# A nanobody interface on the molybdopterin synthase sulfur carrier subunit

The surface covered by this nanobody consisted of an exposed β-strand, the helix ends and loops beside it, and a hydrophobic patch lying between them. It belonged to the molybdopterin synthase sulfur carrier subunit from Chloroflexota.

Target sequence: MDPRHITVKVRFFGILEKYAGARLIVVDAPEGYSLKELLDKLEEINPPAYRDLLHQIPESQPFLRIMINDVLIHENDESPLTQDDVITLLPGISGG

Starting nanobody: QVQLQESGGGLVQAGGSLRLSCAASGRTFSLYAMGWFRQAPGKEREFVATIILGGSISYYTDSVKGRFTISRDNAKNTVYLQMNSLKPDDTAVYYCAAKDKPGGGLGLVSDWDYWGQGTQVTVSS

In silico complex, binder last:
């Protein structure tokens, strides 16, 4: 029996759209996936520049801004995603 | 050293269904992901669906949400695209693609390593 899955959307803004090669995608992921787990998988299938953007952010100033259903979220949020969540990824500008 | 062969295309009425198959052969043990792209007349080749061969996750372009399902034969390096509720806008040549390694762009054609020859899908009204 297949494990239960959820469907979420990911919107890529700015330079992230170019890196992903898509403005909006739908992700069919296992139930219980967190934001962090989804971002890790997106890093695996998207360009290295997406990962470099995440890893260039100083601890005190996020370089990537993330929203779930229009609410800003910390990238290490471990709460499970739910059906029909919309994740928005926006590039930020960090100091320095 | 991977070859991809698509099959299952054809002519179908709007609202109908088709199942595309893509068989991978050659040095397939290193493949990371397989997916489908499509190219309509006068348009650029666009991402449709991707499945990670070692995982339970798949990705779709928004316009096919709920209508298309990508899947894999557990025993073989074959992926399928089940296409339901087809619309005339789905008319295109459908290409199978595969990549050896993580990274690259989901919708960036240049980042996919292997390509099939394409199979025509025509959806009539």
């Amino acid at each position: 029996m297949d494990p239960r899955h959820i469907t979420v959307k990911v919107r890529f803004f700015g330079i992230l759209e170019k890196y992903a090669g898509a403005r909006l995608i739908v992700v069919d992921a296992p139930e219980g996936y967190s934001l962090k787990e989804l971002l890790d998988k997106l890093e695996e299938i998207n360009p290295p520049a997406y990962r470099d953007l995440l890893h260039q952010i100083p601890e005190s100033q996020p370089f990537l801004r993330i929203m779930i259903n229009d609410v800003l979220i910390h990238e290490n949020d471990e709460s499970p995603l739910t059906q029909d969540d919309v994740i928005t990824l926006l590039p930020g500008i960090s100091g320095g | 050293q991977v070859q991809l062969q698509e099959s299952g295309g054809g002519l179908v009425q709007a609202g109908g269904s088709l199942r595309l198959s893509c068989a991978a052969s050659g040095r397939t043990f290193s493949l990371y992901a397989m997916g489908w792209f499509r190219q309509a007349p006068g348009k650029e080749r666009e991402f449709v669906a991707t499945i990670i061969l070692g995982g339970s996750i798949s990705y779709y372009t928004d316009s096919v949400k709920g209508r298309f399902t990508i899947s894999r034969d557990n025993a073989k390096n074959t992926v399928y695209l089940q296409m339901n509720s087809l619309k005339p806008d789905d008319t295109a040549v459908y290409y199978c693609a595969a990549k050896d390694k993580p990274g690259g762009g989901l919708g960036l054609v240049s980042d996919w390593d292997y390509w099939g020859q394409g199979t025509q899908v025509t959806v009539s009204s």

All structures were computer models, and all effects on binding were predicted from them rather than measured. Each candidate was built from, and compared with, the working design, the best sequence up to that point. Residues are numbered sequentially along each chain, without an antibody numbering scheme.

## The CDR3 glycines and the target's loops

The first candidate carried G104R/G107S in CDR3. Both glycines had formed main-chain hydrogen bonds, G104 with target N46 and G107 with target A20. The modelled interface deteriorated, and the nanobody could no longer be placed reliably. Glycine permits backbone angles that other residues resist, so either mutation may have distorted the loop.

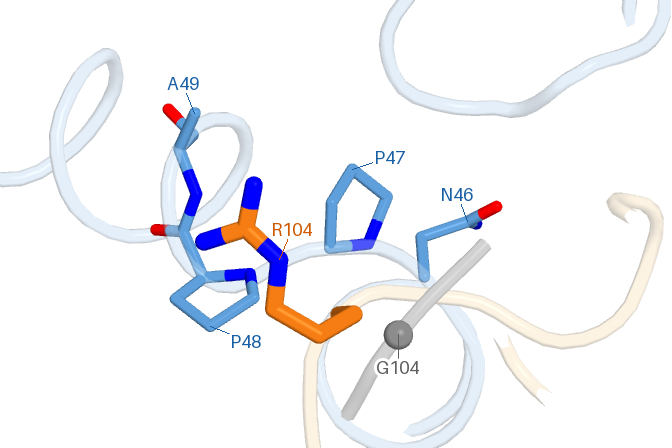
G104R laid onto the earlier pose, with the old side chain gray, the new one orange and target N46, P47, P48 and A49 blue. Dashes in these pictures mark polar contacts in a single prediction; the text counts only contacts that most of the models share.

T50R/G105L replaced a CDR2 threonine that had no persistent target contact and a glycine that only grazed target Y19, A20, I45 and N46. The pair was predicted to diminish binding. No dependable binding geometry emerged, perhaps because one or both larger side chains lacked room.

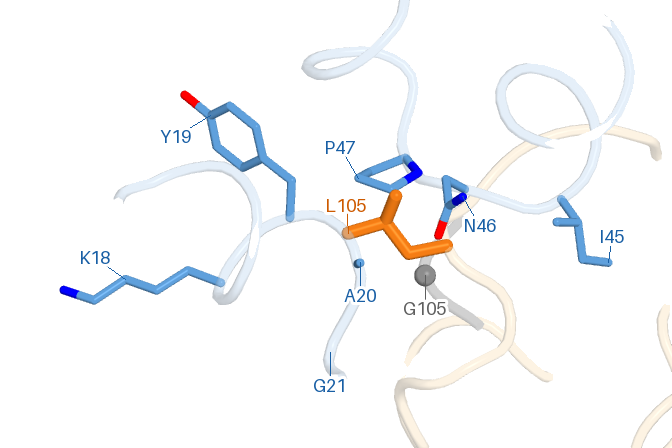
G105L superimposed on the earlier pose, near target Y19, A20, I45 and N46.

G105D changed the same lightly contacting glycine alone. This candidate was expected to be a weaker binder, and its position on the target was uncertain. Sparse contacts evidently did not make the site free to vary: the loop may have needed glycine's small size or flexibility, or tolerated a charge poorly.

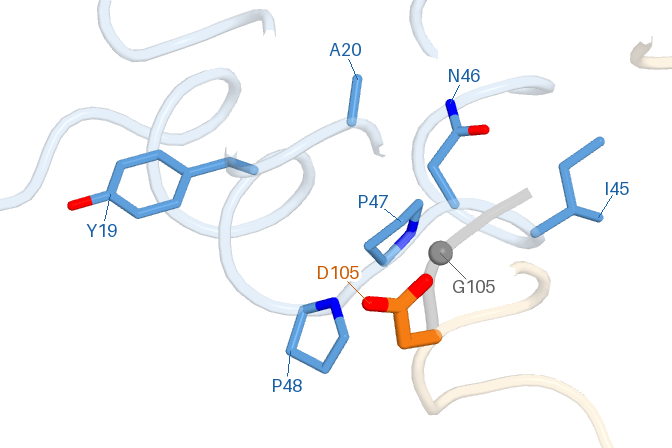
G105D with target Y19, A20 and the segment from I45 to P48.

## CDR2 along the exposed strand

I57N/G104Q altered two loops. Binder I57 had rested against target V27, A29 and K41, while G104 had hydrogen-bonded to target N46. The mutations were predicted to destabilize the complex, leaving no well-defined arrangement. Asparagine would be a poor substitute for isoleucine's hydrocarbon surface, although the loss of glycine could also have been responsible.

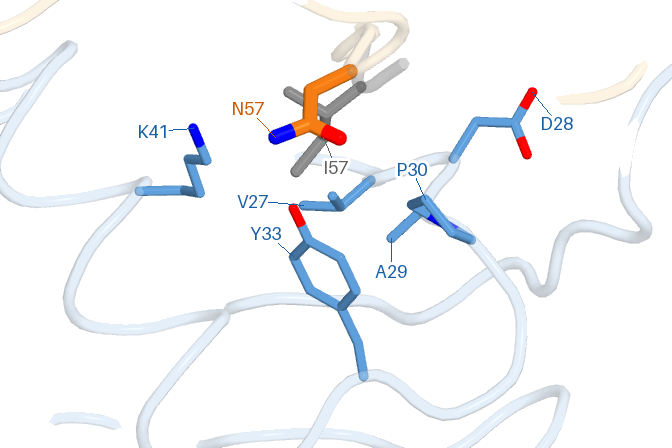
I57N overlaid on the earlier pose, beside target V27, A29 and K41.

In I52L/S58T, the original isoleucine had touched target I45, and the serine backbone had paired with that of target D28. The modelled interface deteriorated. Although both mutations were conservative, no trustworthy placement was found, so contacts could not show which one mattered.

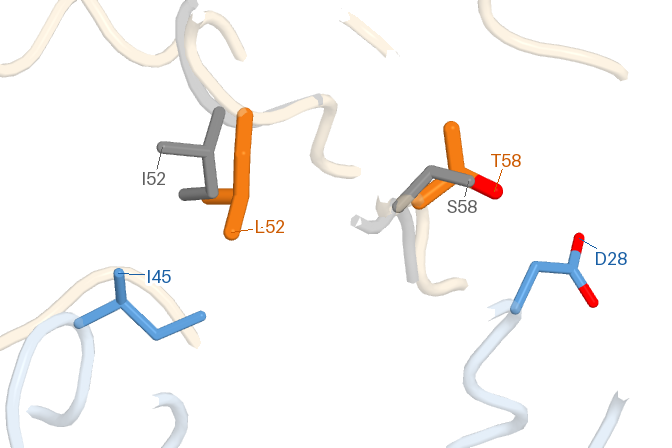
S58T and I52L with target D28 and I45.

I57T/Y59W changed both I57, with its contacts to target V27, A29 and K41, and Y59, which lay across target I25, V27, L42 and I45. Weaker binding was predicted, and the model did not settle on a clear complex. Threonine offered less nonpolar surface, and tryptophan may have been too broad for the tyrosine's site.

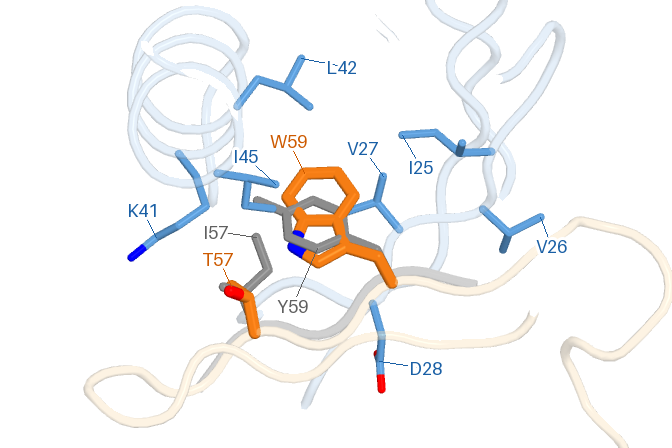
Y59W and I57T among target I25, V27, K41, L42 and I45.

I52L/S56Q/S58R was again made from the starting sequence. Binder I52 had contacted target I45, and S58 had paired with target D28. S56 had touched target P30 and hydrogen-bonded through its backbone to target H5. The combination was predicted to boost binding and became the working design.

R58 kept the main-chain bond and added packing and a salt bridge to the acidic D28. Q56 still lay against P30, whereas L52 only brushed target K41 and I45. The charge pair was a plausible source of the gain, but the mutations were not tested separately.

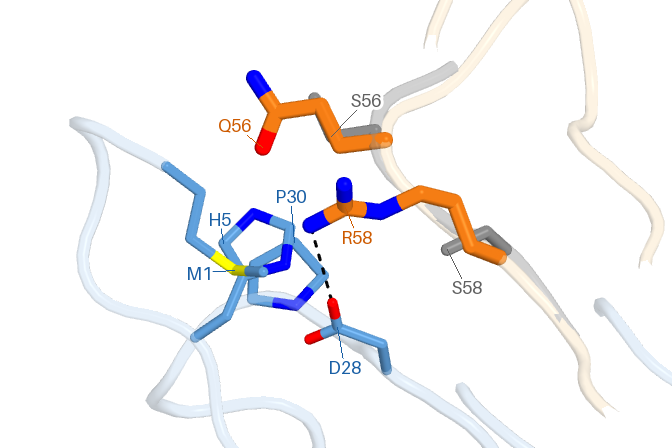
S58R and S56Q with target M1, H5, D28 and P30.

## The hydrophobic patch and its borders

G103S/L106D affected two CDR3 attachment points. G103 had shared a backbone hydrogen bond with target E44, while L106 had shared one with target A20 and covered target I25 and I45. The modelled interface deteriorated sharply, with no credible bound arrangement. Burying a carboxylate against two isoleucines would be costly, and serine may also have strained the loop.

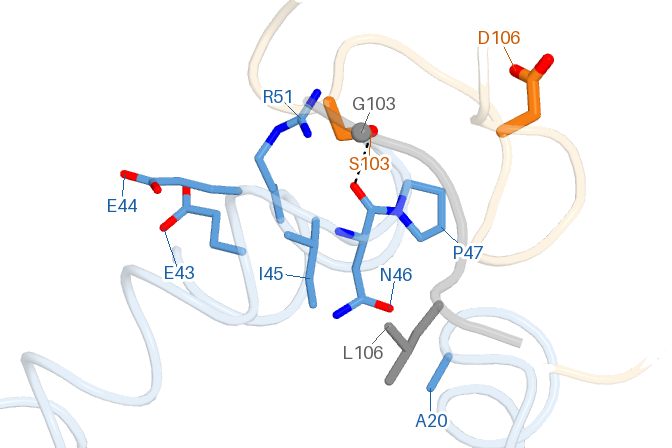
G103S and L106D near target A20, E44, I45 and N46.

L106I exchanged that same leucine for its β-branched isomer. This mutation was predicted to stabilize the complex and was carried forward. I106 retained the bond to target A20 and gained a backbone hydrogen bond to target N46, although the leucine's packing was not reproduced. Binder Y32 also gained a bond to the backbone of target E44.

In exchange, binder G104 lost its bond to N46, and framework residues Y60 and K65 lost packing against target V26 and K9, respectively. These scattered changes suggested that the branching reseated the loop, though no single contact explained the gain.

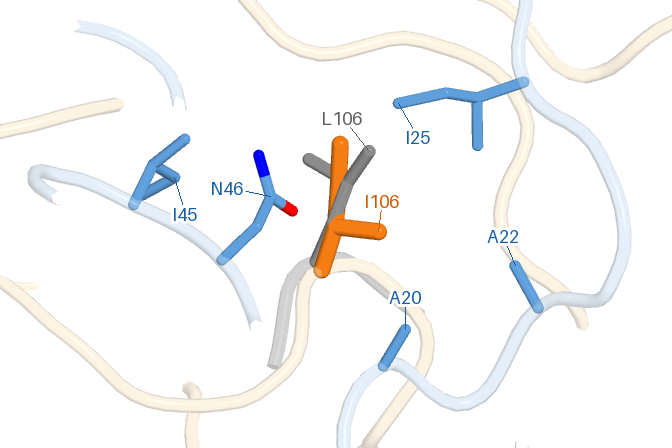
L106I with target A20, A22, I25, I45 and N46.

Y59D replaced the ring that covered target I25, V27, L42 and I45, and that by now also hydrogen-bonded to the backbone of target K41. The candidate was expected to be a much weaker binder. It could not be positioned with confidence, probably because a short, charged side chain could neither span the patch nor tolerate burial there.

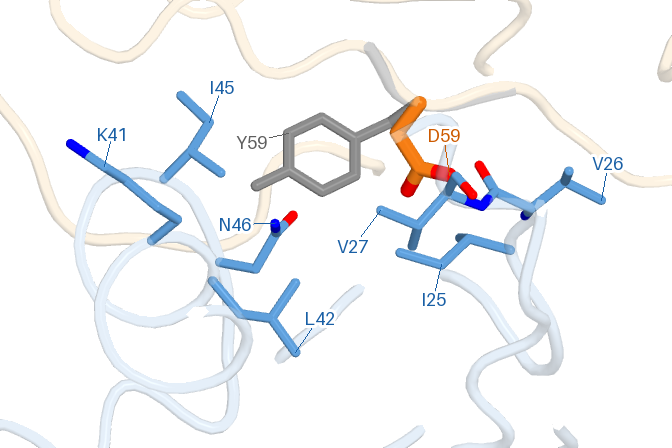
Y59D laid onto the earlier pose, facing target I25, V27, K41, L42 and I45.

In G104D/L108Q, the glycine had only skimmed target I45, N46 and P47, while the leucine had leaned on target Y19, A20 and G21. A large loss of binding was predicted, without a reliable model of the new contacts. Reduced loop flexibility and the loss of nonpolar cover were both possible causes.

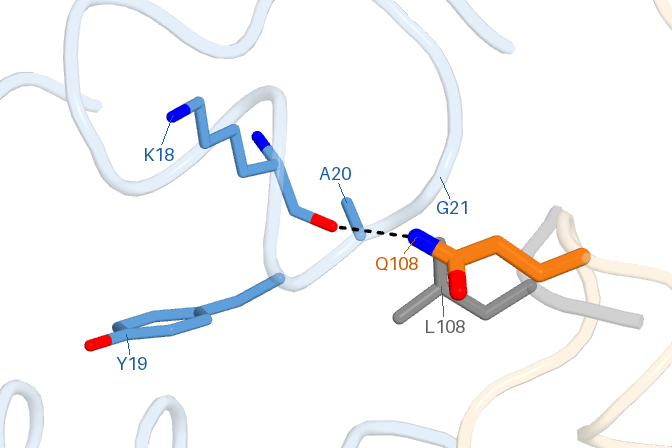
L108Q beside target K18, Y19, A20 and G21.

## The acidic rim and neighbouring contacts

Y32H/I57Y/Y59T reached into CDR1, where Y32 had packed against target E44 and bonded to its backbone. Binder I57 had contacted target A29, Y33 and K41, and Y59 had covered the hydrophobic patch. Together the mutations were predicted to destabilize the complex severely. The bound geometry was unresolved, and reshaping three contact residues at once may have spoiled the fit in several places.

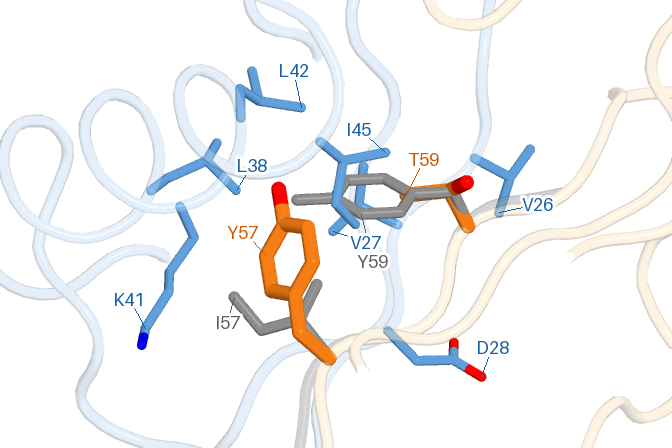
I57Y and Y59T with target V27, L38, K41, L42 and I45.

Y32M changed only the tyrosine that lay against target E44. The modelled interface deteriorated. M32 made no lasting contact, and a new hydrogen bond from binder R58 to target H5 did not compensate. Tyrosine probably suited this rim because it combined a flat packing surface with a hydroxyl, both of which methionine lacks.

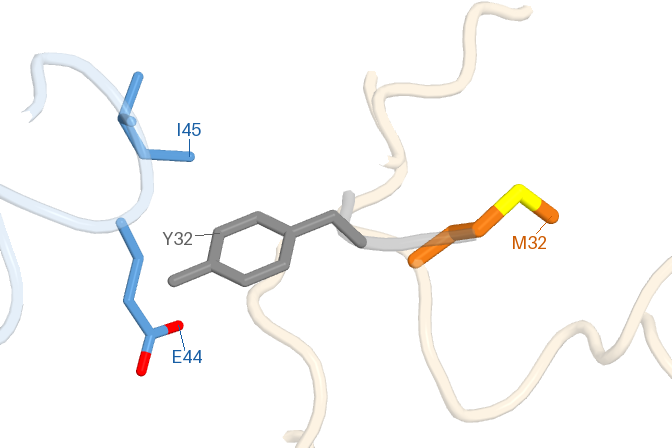
Y32M with target E44 and I45.

G103W put an indole on a residue that now made only glancing contact with target E44 and I45. It was predicted to diminish binding greatly. W103 touched the same residues just as lightly, so the contacts did not explain the loss. The loop may have depended on a conformation more accessible to glycine.

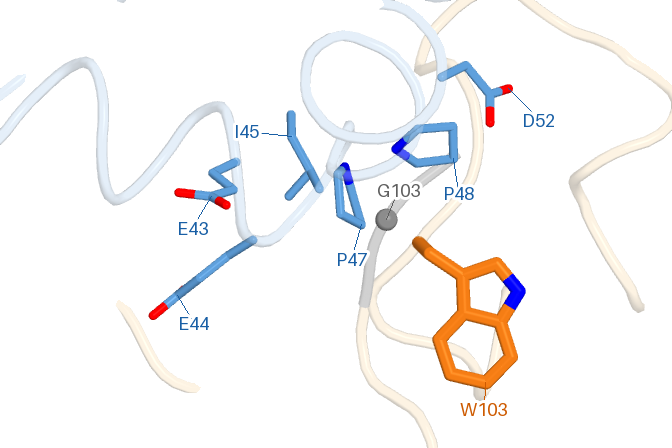
G103W near target E43, E44, I45 and P47.

Y32D/G105M/G107V replaced the tyrosine on target E44, a glycine lying loosely between target A20 and N46, and the glycine bonded to the A20 backbone. Much weaker binding was expected, and no convincing complex was obtained. Aspartate could have repelled E44, while methionine and valine could have crowded CDR3.

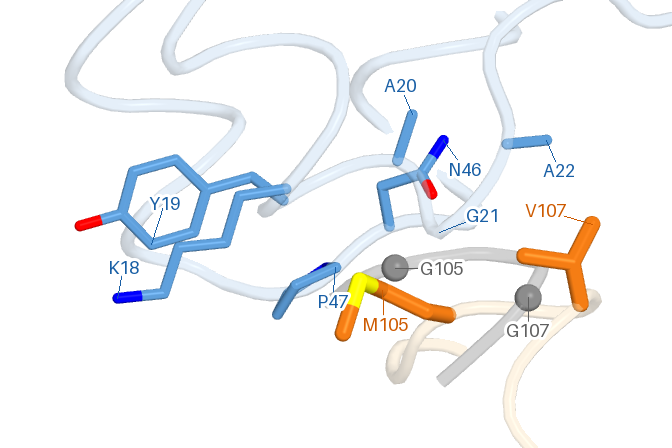
G105M and G107V with target Y19, A20, G21, N46 and P47.

R58S/K99R restored serine in place of the arginine that formed a salt bridge with target D28, and changed a CDR3 lysine that had scarcely reached target I45. The modelled interface improved, and this candidate became the working design. S58 kept only the main-chain bond to D28, while R99 formed a salt bridge with target E44.

Elsewhere, binder Q56 gained a backbone hydrogen bond to target H5, I57 reached target L42, and P102 met target E43. Binder Y32 lost its bond to the E44 backbone, Y59 its contact with target I45, and K65 a salt bridge to target D84. Arginine's reach toward E44 plausibly helped, although neither mutation was isolated. The D28 salt bridge was at least dispensable in this combination.

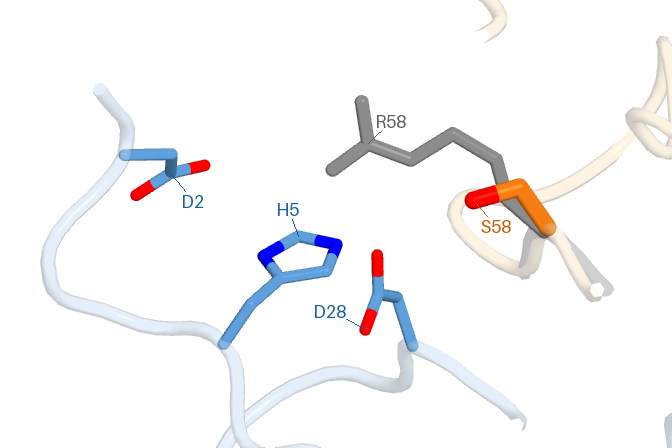
R58S with target D2, H5 and D28.

## CDR2 side chains between strand and helix

I57V removed one carbon from the side chain lodged against target Y33, K41 and L42. The mutation was predicted to destabilize the complex markedly. V57 still touched Y33 and K41 but no longer reached L42. CDR3 also lost contacts, those of P102, G103 and I106 with target E43, E44 and F12, respectively. Added packing by binder L52 and Y59 did not make up the difference. The longer isoleucine may have helped to seat the whole nanobody.

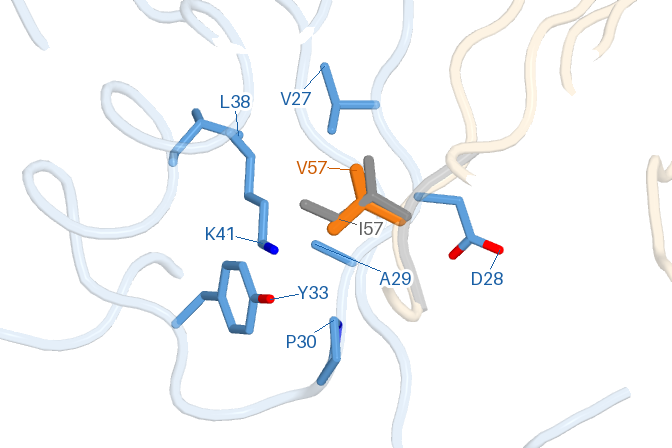
I57V among target V27, A29, Y33, L38 and K41.

Y59T shortened the residue covering target I25, V27 and L42. Predicted binding diminished. T59 kept I25 and V27 but lost L42, as did binder I57. Binder P102 and G103 again lost their contacts with the acidic rim, although L52 gained packing against target I45. Threonine apparently served the strand side of the patch but could not extend across it.

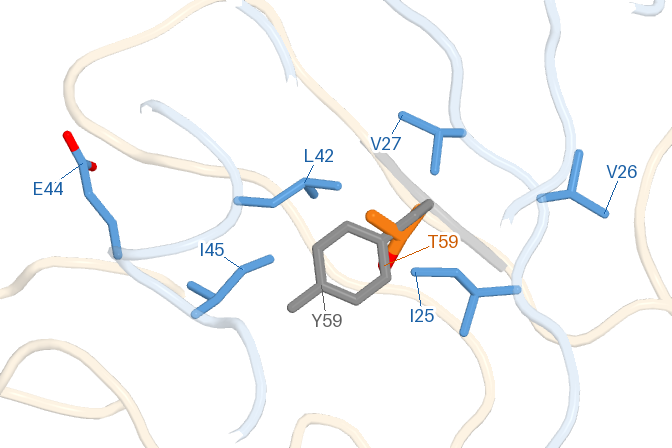
Y59T with target I25, V27, L42 and I45.

I57V/Y59T shortened both of the side chains that had touched target L42. The candidate was expected to be a weaker binder, though the loss was less severe than with I57V alone. V57 retained packing only against target K41, and T59 only against target V27. Binder L52 gained contact with K41, while the same CDR3 contacts disappeared as with I57V. The two penalties were not additive, and the contacts did not reveal why.

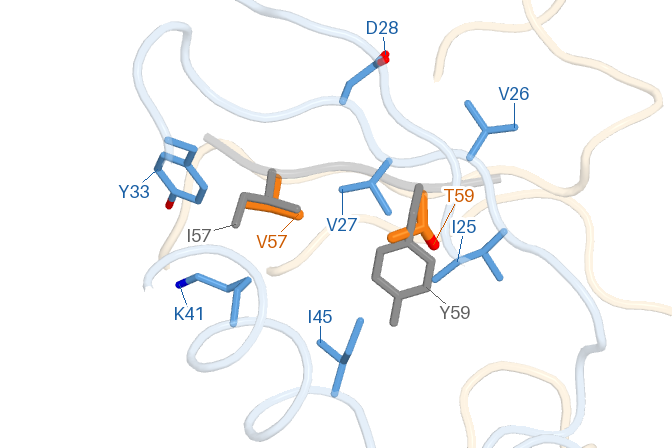
I57V and Y59T with target I25, V27, Y33, K41 and I45.

## The interface as a whole

The best design overall came from the R58S/K99R candidate. With position 58 back to serine, it differed from the start by I52L/S56Q/K99R/L106I. Its interface was modelled with confidence, and it was expected to be a far stronger binder than the starting nanobody.

Final sequence: QVQLQESGGGLVQAGGSLRLSCAASGRTFSLYAMGWFRQAPGKEREFVATILLGGQISYYTDSVKGRFTISRDNAKNTVYLQMNSLKPDDTAVYYCAARDKPGGGIGLVSDWDYWGQGTQVTVSS

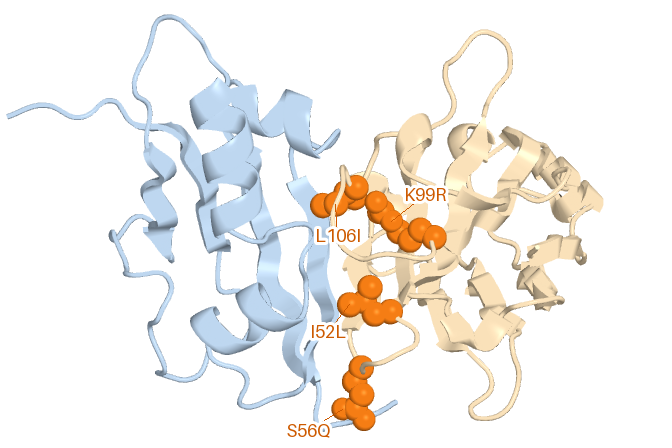
The final complex, with the target pale blue, the binder pale orange and the side chains that differ from the start as orange spheres.

The predictions favored a binder that paired its backbone with the target's, through S58 and Y60 along target D28 and V26, and through I106 and G107 at target A20. Between these attachments they favored nonpolar side chains of sufficient reach: isoleucine at binder position 57 against target Y33, K41 and L42, and tyrosine at 59 across target I25, V27 and L42. Isoleucine was preferred to leucine at 106, where it ultimately touched target F12, I25 and E44. At the acidic rim, the best model met target E44 with a hydrogen-bonding tyrosine at binder position 32 and an arginine at 99.

The predictions disfavored shortening binder residues 57 or 59, placing a negative charge on the hydrophobic patch, and replacing Y32. They also favored keeping the CDR3 glycines, a preference shown by single mutations at 103 and 105 and suggested only by combinations at 104 and 107.